The target is a nucleotidase from Nitrospiraceae, possibly a single domain of it: MPEARRRSDMRPGFAVDIDNVVAQAEREVQRIFHELTGKAWPSETYASAGGLDTSNLAPGLIEQIFDYFHERSIPTLPLVPGARRVLQQLQEDYRIVLITARRPTARPQTLAWLEEHGIPFDELHHAKDKPEVAEGIVLAVDDHPEHVSDYLEQGVRVFLMDQPWNRTFSPPGVTRVFCWDELWRMLKEPLI

The starting minibinder has 63 residues: DDDDDEDETPAERRRRKRKLARMAAANPGFEKVAKELRKLFKAAGYSASDLFDALSAIFYGFP

Structure prediction before any mutation:
Amino acid sequence: MPEARRRSDMRPGFAVDIDNVVAQAEREVQRIFHELTGKAWPSETYASAGGLDTSNLAPGLIEQIFDYFHERSIPTLPLVPGARRVLQQLQEDYRIVLITARRPTARPQTLAWLEEHGIPFDELHHAKDKPEVAEGIVLAVDDHPEHVSDYLEQGVRVFLMDQPWNRTFSPPGVTRVFCWDELWRMLKEPLI
Amino acid sequence: DDDDDEDETPAERRRRKRKLARMAAANPGFEKVAKELRKLFKAAGYSASDLFDALSAIFYGFP
Repeated sequence: MPEARRRSDMRPGFAVDIDNVVAQAEREVQRIFHELTGKAWPSETYASAGGLDTSNLAPGLIEQIFDYFHERSIPTLPLVPGARRVLQQLQEDYRIVLITARRPTARPQTLAWLEEHGIPFDELHHAKDKPEVAEGIVLAVDDHPEHVSDYLEQGVRVFLMDQPWNRTFSPPGVTRVFCWDELWRMLKEPLI
Repeated sequence: DDDDDEDETPAERRRRKRKLARMAAANPGFEKVAKELRKLFKAAGYSASDLFDALSAIFYGFP
């Protein structure tokens, strides 16, 4: 029996990303970029690789998009279908540990958004090196290949939430899911 | 390399460059975009970390 843990929360940790896993963030980024430039955001054109125009990706423009997202966009983001329902079910067996690369300055807006949409969670961390911020993480879901790679390197079972930018990313040991209902079903399936 | 941040440890630099190499291997056209953006970021005084964050957002979706 682990002696270092609080008696009331012996549940293993499930690390859950926010943007593009629980909150629909990419369409907002696309909208901001299109409003500022009249052009498609690069992730929309990722598959057509030969035509990327980098002149619209000046550092000041990128920072302006990051600033607007964190300062203005968060309250407007739609919920990803199934996230609330599946997390409610999983919270019975897991400590739900939300880990986001959002700036720490966006924590108040993030908390307000989570409350508005009834997202169940036990912890909320702002971090870019996600496996290191919480104890006892045994399961993760993320859409970002570098975060998924970090979890894999730590031996964490990780689901990759399918997105256009990760379609060619298939490292050994990752499980791709297309929605929260699929993630739920795969967690309930016995391993052979 | 002239692009490295001065306050970056050798381990941090190796991790960043490893991640860049993985992104280059996985994404057609990455090296061309990274080369062009590196010139713009350096000229504008942005760090190697800023460049990495931008490339990550472009190829792997906004964080």

The site has an acidic flank (target Asp129, Glu146, Asp150 and Glu153), which faces the binder's first helix. The second helix lies along the target loop carrying Leu52, Thr54 and Pro59, while the third helix and tail reach target Ile62, Phe66, Phe69 and His144. The complexes are computer models, and every binding outcome is a prediction drawn from them. Each step edits the template, meaning the best design so far.

## Step 1: Glu36

Methionine in place of Glu36, in the binder's second helix, is predicted to be neutral. Both side chains rest against target Thr54, so the charge seems dispensable. The template stays.

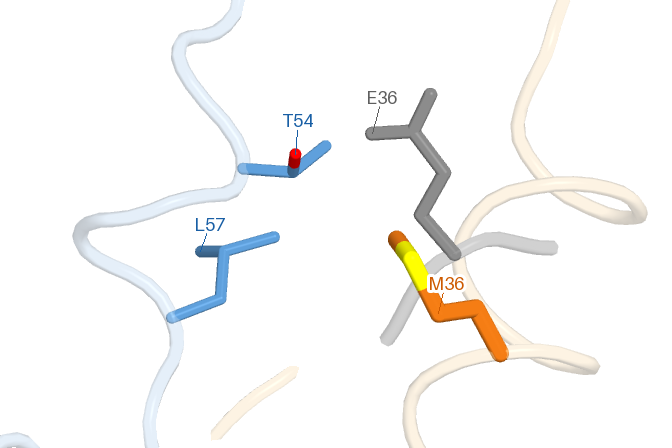
Methionine in place of Glu36 near target Thr54 and Leu57, with the old side chain gray, the new orange and target residues blue. These views use one predicted model apiece and draw its polar contacts as dashes; the text goes by what most predictions agree on, which may be fewer bonds.

## Step 2: Glu36

Alanine in place of Glu36 is also predicted to be neutral and is not kept. It only grazes target Thr54, suggesting that the original contact contributes little.

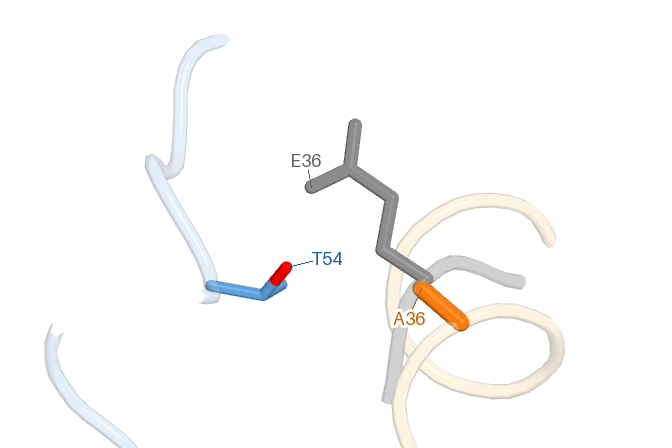
Alanine in place of Glu36, with target Thr54.

## Step 3: Arg22, Tyr46, Ser56

Methionine in place of Arg22, isoleucine in place of Tyr46 and aspartate in place of Ser56 are together expected to hurt, and are dropped. The originals supply salt bridges to target Glu146 and Glu153, contact with target Pro59 and a hydrogen bond to target His144, respectively. The variant cannot be placed reliably, so the cause remains open.

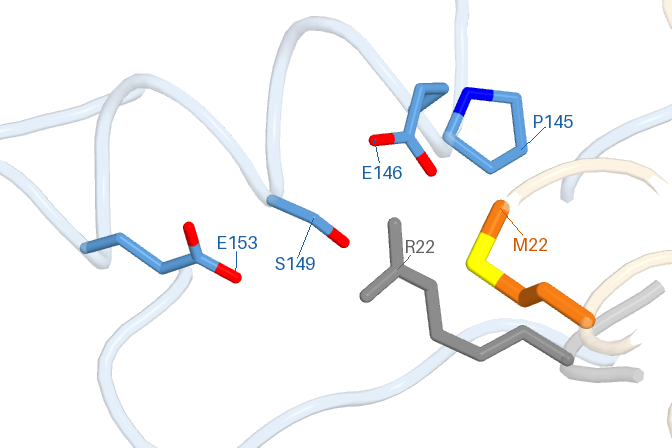
Methionine in place of Arg22, with target Glu146, Ser149 and Glu153.

## Step 4: Phe41

Tyrosine in place of Phe41, in the second helix, is expected to enhance affinity. The phenylalanine leans on target Pro59, whereas tyrosine lies against target Glu63 and hydrogen-bonds to it. A hydroxyl suits that carboxylate and plausibly explains the gain. This becomes the template.

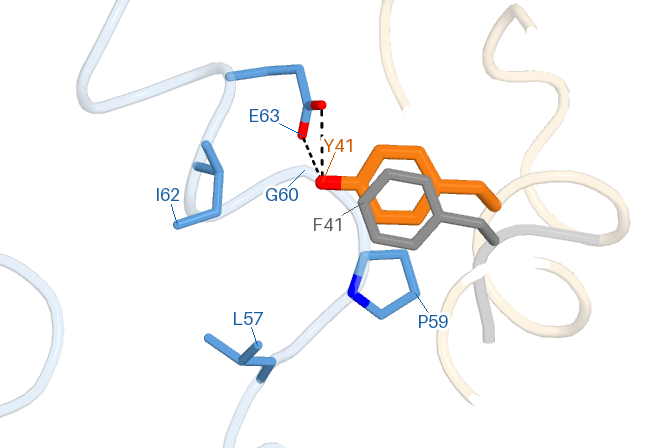
Tyrosine in place of Phe41, with target Pro59, Ile62 and Glu63.

## Step 5: Ala54

With asparagine in place of Ala54, in the third helix, the design is expected to be a weaker binder. Contact with target Ile62 persists, but binder Tyr41 loses its hold on target Glu63. The larger, polar side chain may disturb the local fit, and alanine stays.

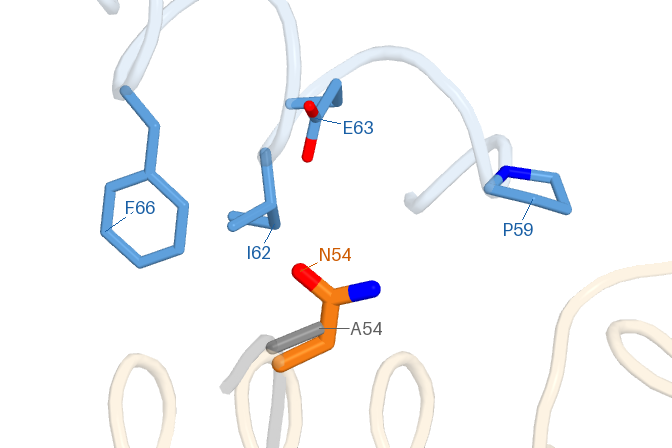
Asparagine in place of Ala54, with target Ile62, Glu63 and Phe66.

## Step 6: Ser56

Threonine in place of Ser56 is expected neither to help nor to hurt. A hydrogen bond to target His144 gives way to simple packing against it, apparently an even trade. Serine remains.

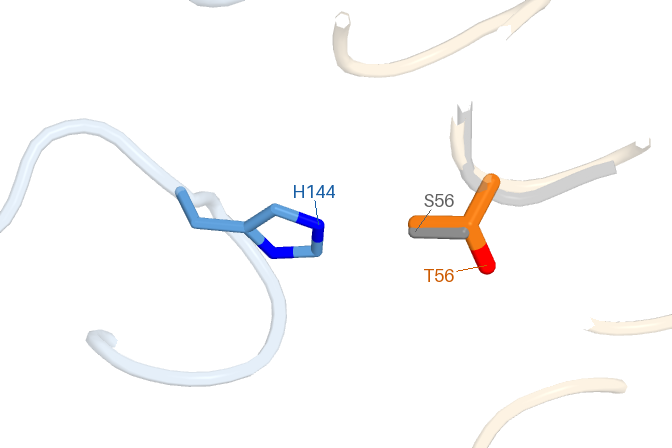
Threonine in place of Ser56, with target His144.

## Step 7: Arg18, Asn27, Tyr60

Lysine in place of Arg18, tyrosine in place of Asn27 and isoleucine in place of Tyr60 are jointly predicted to be deleterious. Lysine keeps the salt bridge to target Glu153 but loses target Asp150. Isoleucine still covers target His144, Pro145 and Glu146, without the backbone hydrogen bond to target Trp165. These losses may outweigh the new tyrosine's contact with target Ala47, and none of the edits is kept.

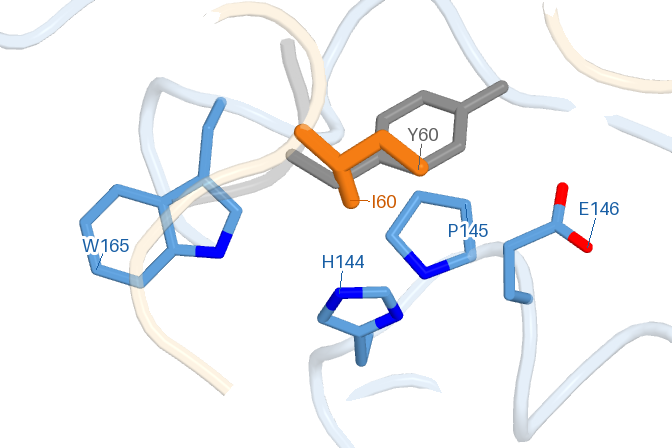
Isoleucine in place of Tyr60, with target His144, Pro145, Glu146 and Trp165.

## Step 8: Ile58

Valine in place of Ile58, in the third helix, is expected to leave affinity about the same. Either branched side chain reaches the greasy target pair Leu52 and Leu57. The template is unchanged.

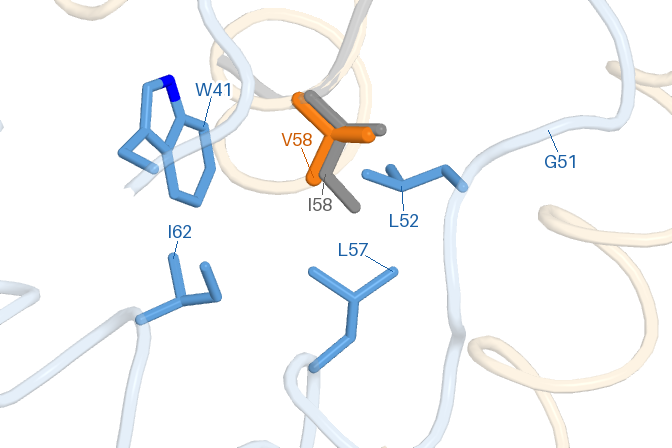
Valine in place of Ile58, with target Leu52 and Leu57.

## Step 9: Phe62

Methionine in place of Phe62, in the binder's tail, is predicted to be neutral and is set aside. It retains target Val29 and Phe66 and exchanges target Ile65 for Phe69. Nonpolar bulk seems sufficient here, aromatic or not.

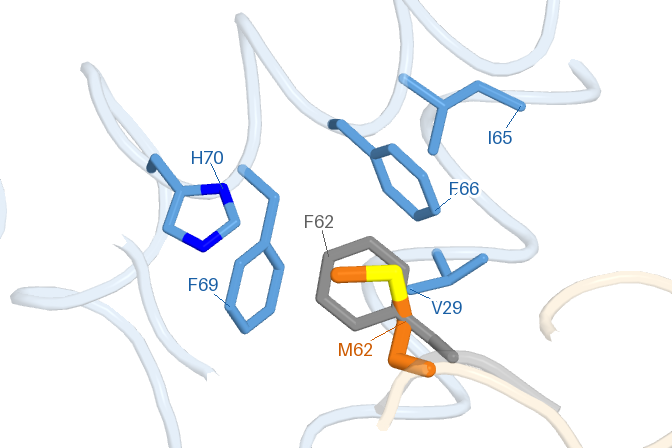
Methionine in place of Phe62, with target Val29, Ile65, Phe66 and Phe69.

## Step 10: Pro63

Valine in place of Pro63, the binder's last residue, is expected to help. Proline touches target Phe66, while valine meets target Asp19 and Phe69, and binder Ile58 gains contact with target Ile62. A freer backbone may let the tail settle better. This is the new template.

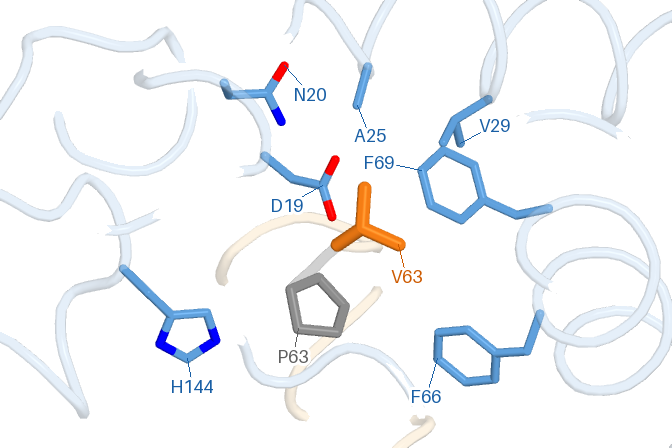
Valine in place of Pro63, with target Asp19, Phe66 and Phe69.

## Step 11: Ile58

On this template, valine in place of Ile58 is again predicted to be neutral. It holds target Leu52 and Leu57 but falls short of target Ile62, at no apparent cost. Isoleucine stays.

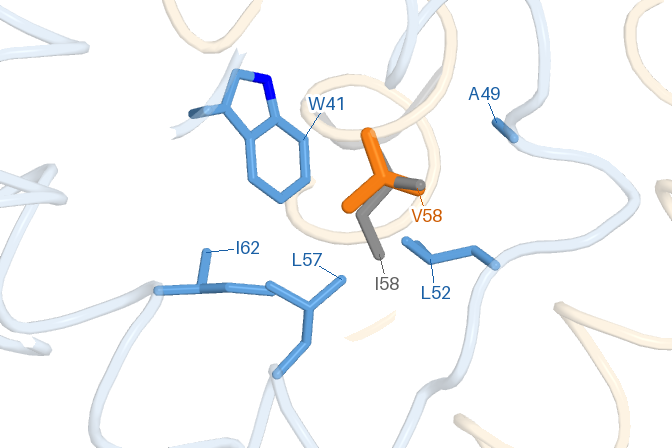
Valine in place of Ile58, with target Leu52, Leu57 and Ile62.

## Step 12: Arg22, Asp50, Tyr60

Glycine in place of Arg22, asparagine in place of Asp50 and arginine in place of Tyr60 are expected to reduce affinity sharply, and are discarded. Glycine forfeits salt bridges to target Glu146, Asp150 and Glu153, and asparagine loses a marginal contact with target Glu63. The new arginine preserves the tyrosine's contacts and pairs with target Glu146. Losing Arg22 is a likely contributor, though this step does not isolate it.

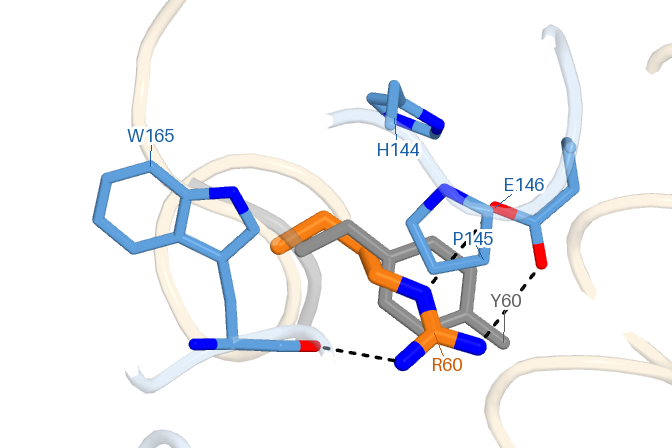
Arginine in place of Tyr60, with target His144, Glu146 and Trp165.

## Step 13: Gly61

Tryptophan in place of Gly61, in the tail, is predicted to be strongly deleterious. Glycine only brushes target Tyr46 and Trp165, whereas the indole presses against target Glu26, Val29, Gln30, Trp41 and Trp165. Contacts elsewhere slip, so the bulk may displace the binder, or the turn may need glycine's flexibility. Glycine is retained.

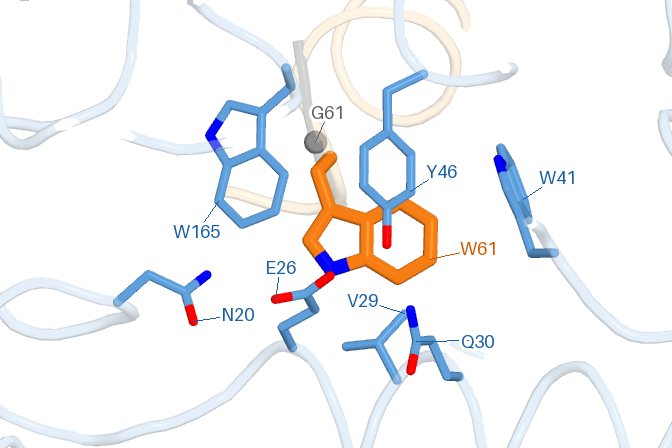
Tryptophan in place of Gly61, with target Val29, Trp41 and Trp165.

## Step 14: Arg22

Lysine in place of Arg22, in the first helix, is expected to hurt. Arginine bridges target Glu146, Asp150 and Glu153, but lysine pairs only with Glu153. The charge is the same, so the broad guanidinium group probably matters, and arginine stays.

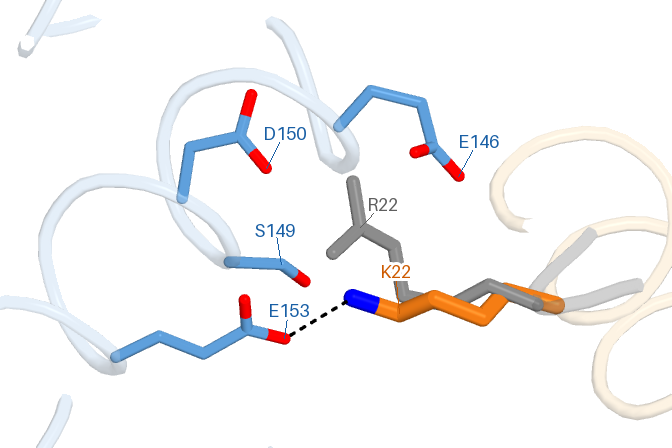
Lysine in place of Arg22, with target Glu146, Asp150 and Glu153.

## Step 15: Lys19, Leu37, Val63

Arginine in place of Lys19, glutamate in place of Leu37 and threonine in place of Val63 give what is expected to be a much weaker binder. Arginine keeps the salt bridge to target Asp150 but loses target Asp129. Glutamate, like the leucine, hardly meets the target, and threonine leaves target Asp19 and Phe69 for His144. Any of the edits could be responsible, and all are dropped.

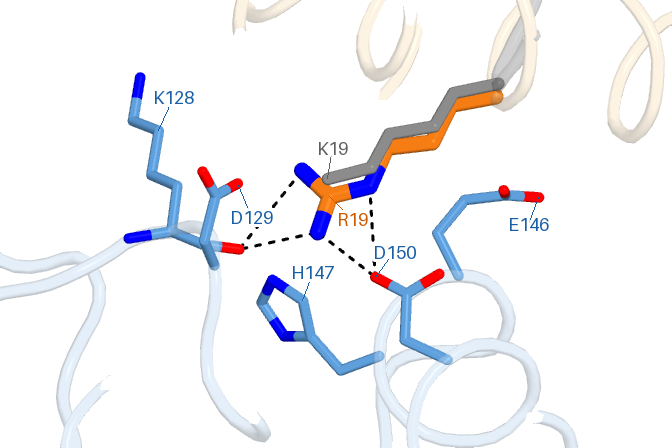
Arginine in place of Lys19, with target Lys128, Asp129 and Asp150.

## Step 16: Phe59

Aspartate in place of Phe59, in the third helix, is expected to hurt badly and is not kept. The ring lies over target Ala49 and Gly50, where a carboxylate would presumably lose water without finding a partner. That is tentative, since the variant's position on the target is uncertain.

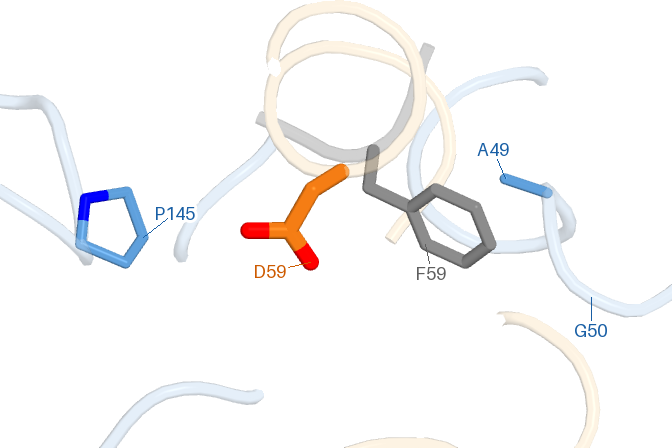
Aspartate in place of Phe59, laid onto the earlier design's pose, with target Ala49, Gly50 and Pro145.

## Step 17: Arg15

Lysine in place of Arg15, in the first helix, is predicted to be neutral. Both form salt bridges with target Asp129 and Glu132, so either cation appears adequate. The template stands.

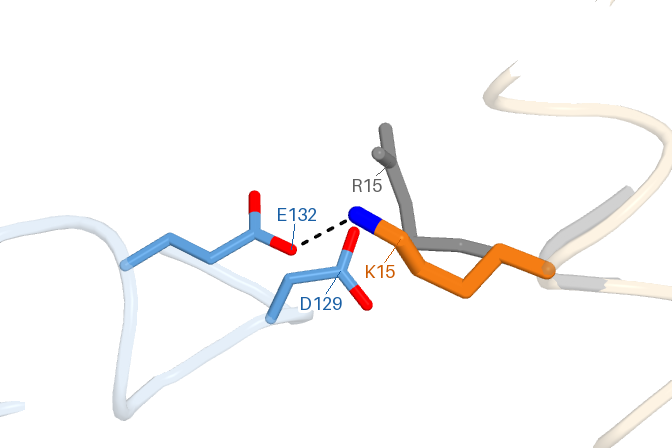
Lysine in place of Arg15, with target Asp129 and Glu132.

## Step 18: Glu36, Leu40, Ile58

Glutamine in place of Glu36, glutamate in place of Leu40 and valine in place of Ile58 are together predicted to be beneficial, and are carried forward. Glutamine keeps the hydrogen bond to target Thr54 and adds another to its backbone, which an amide can do as both donor and acceptor. Glutamate settles against target Pro59, which leucine only skims. Valine trades target Leu57 and Ile62 for Thr54, and its backbone hydrogen-bonds to that of target Leu52. Since valine alone is predicted to be neutral, the gain seems to need one or both of the other edits.

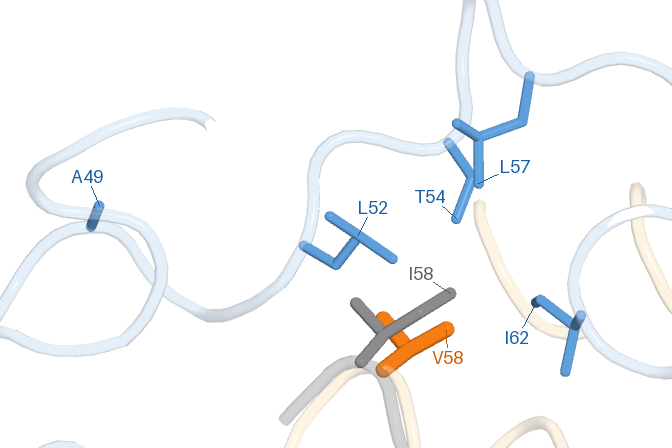
Valine in place of Ile58, with target Leu52, Thr54 and Leu57.

## What the target wants

The best design carries Gln36, Glu40, Tyr41, Val58 and Val63, and is expected to be a much stronger binder than the start, with a confidently modeled interface: DDDDDEDETPAERRRRKRKLARMAAANPGFEKVAKQLRKEYKAAGYSASDLFDALSAVFYGFV

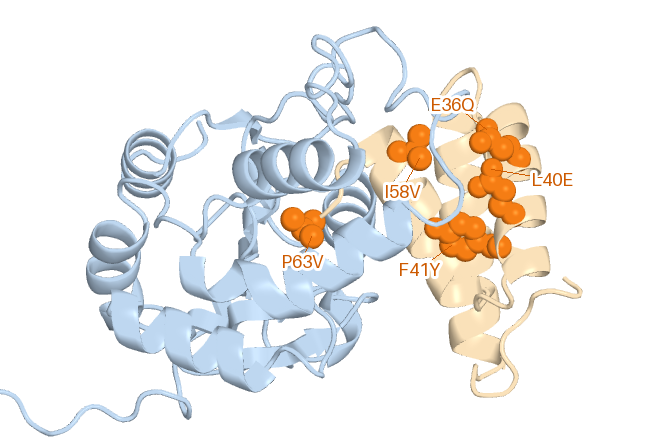
The final complex, with the target pale blue, the binder pale orange and side chains that differ from the start as orange spheres.

The predictions favor positive charge along the binder's first helix, at positions 15, 18, 19 and 22, facing the target's acidic flank. Position 22 prefers arginine, while 15 also accepts lysine. In the second helix they favor Tyr41 against target Glu63, and Gln36 and Glu40 in combination with Val58.

In the third helix and tail, the favored pattern is small residues at 54, 56 and 61, a branched hydrophobe at 58, phenylalanine at 59, nonpolar bulk at 62 and valine at 63. Tyr60 sits over target His144, Pro145 and Glu146, though it is never varied alone. The predictions argue against asparagine at 54, aspartate at 59, tryptophan at 61, and giving up the reach of Arg22.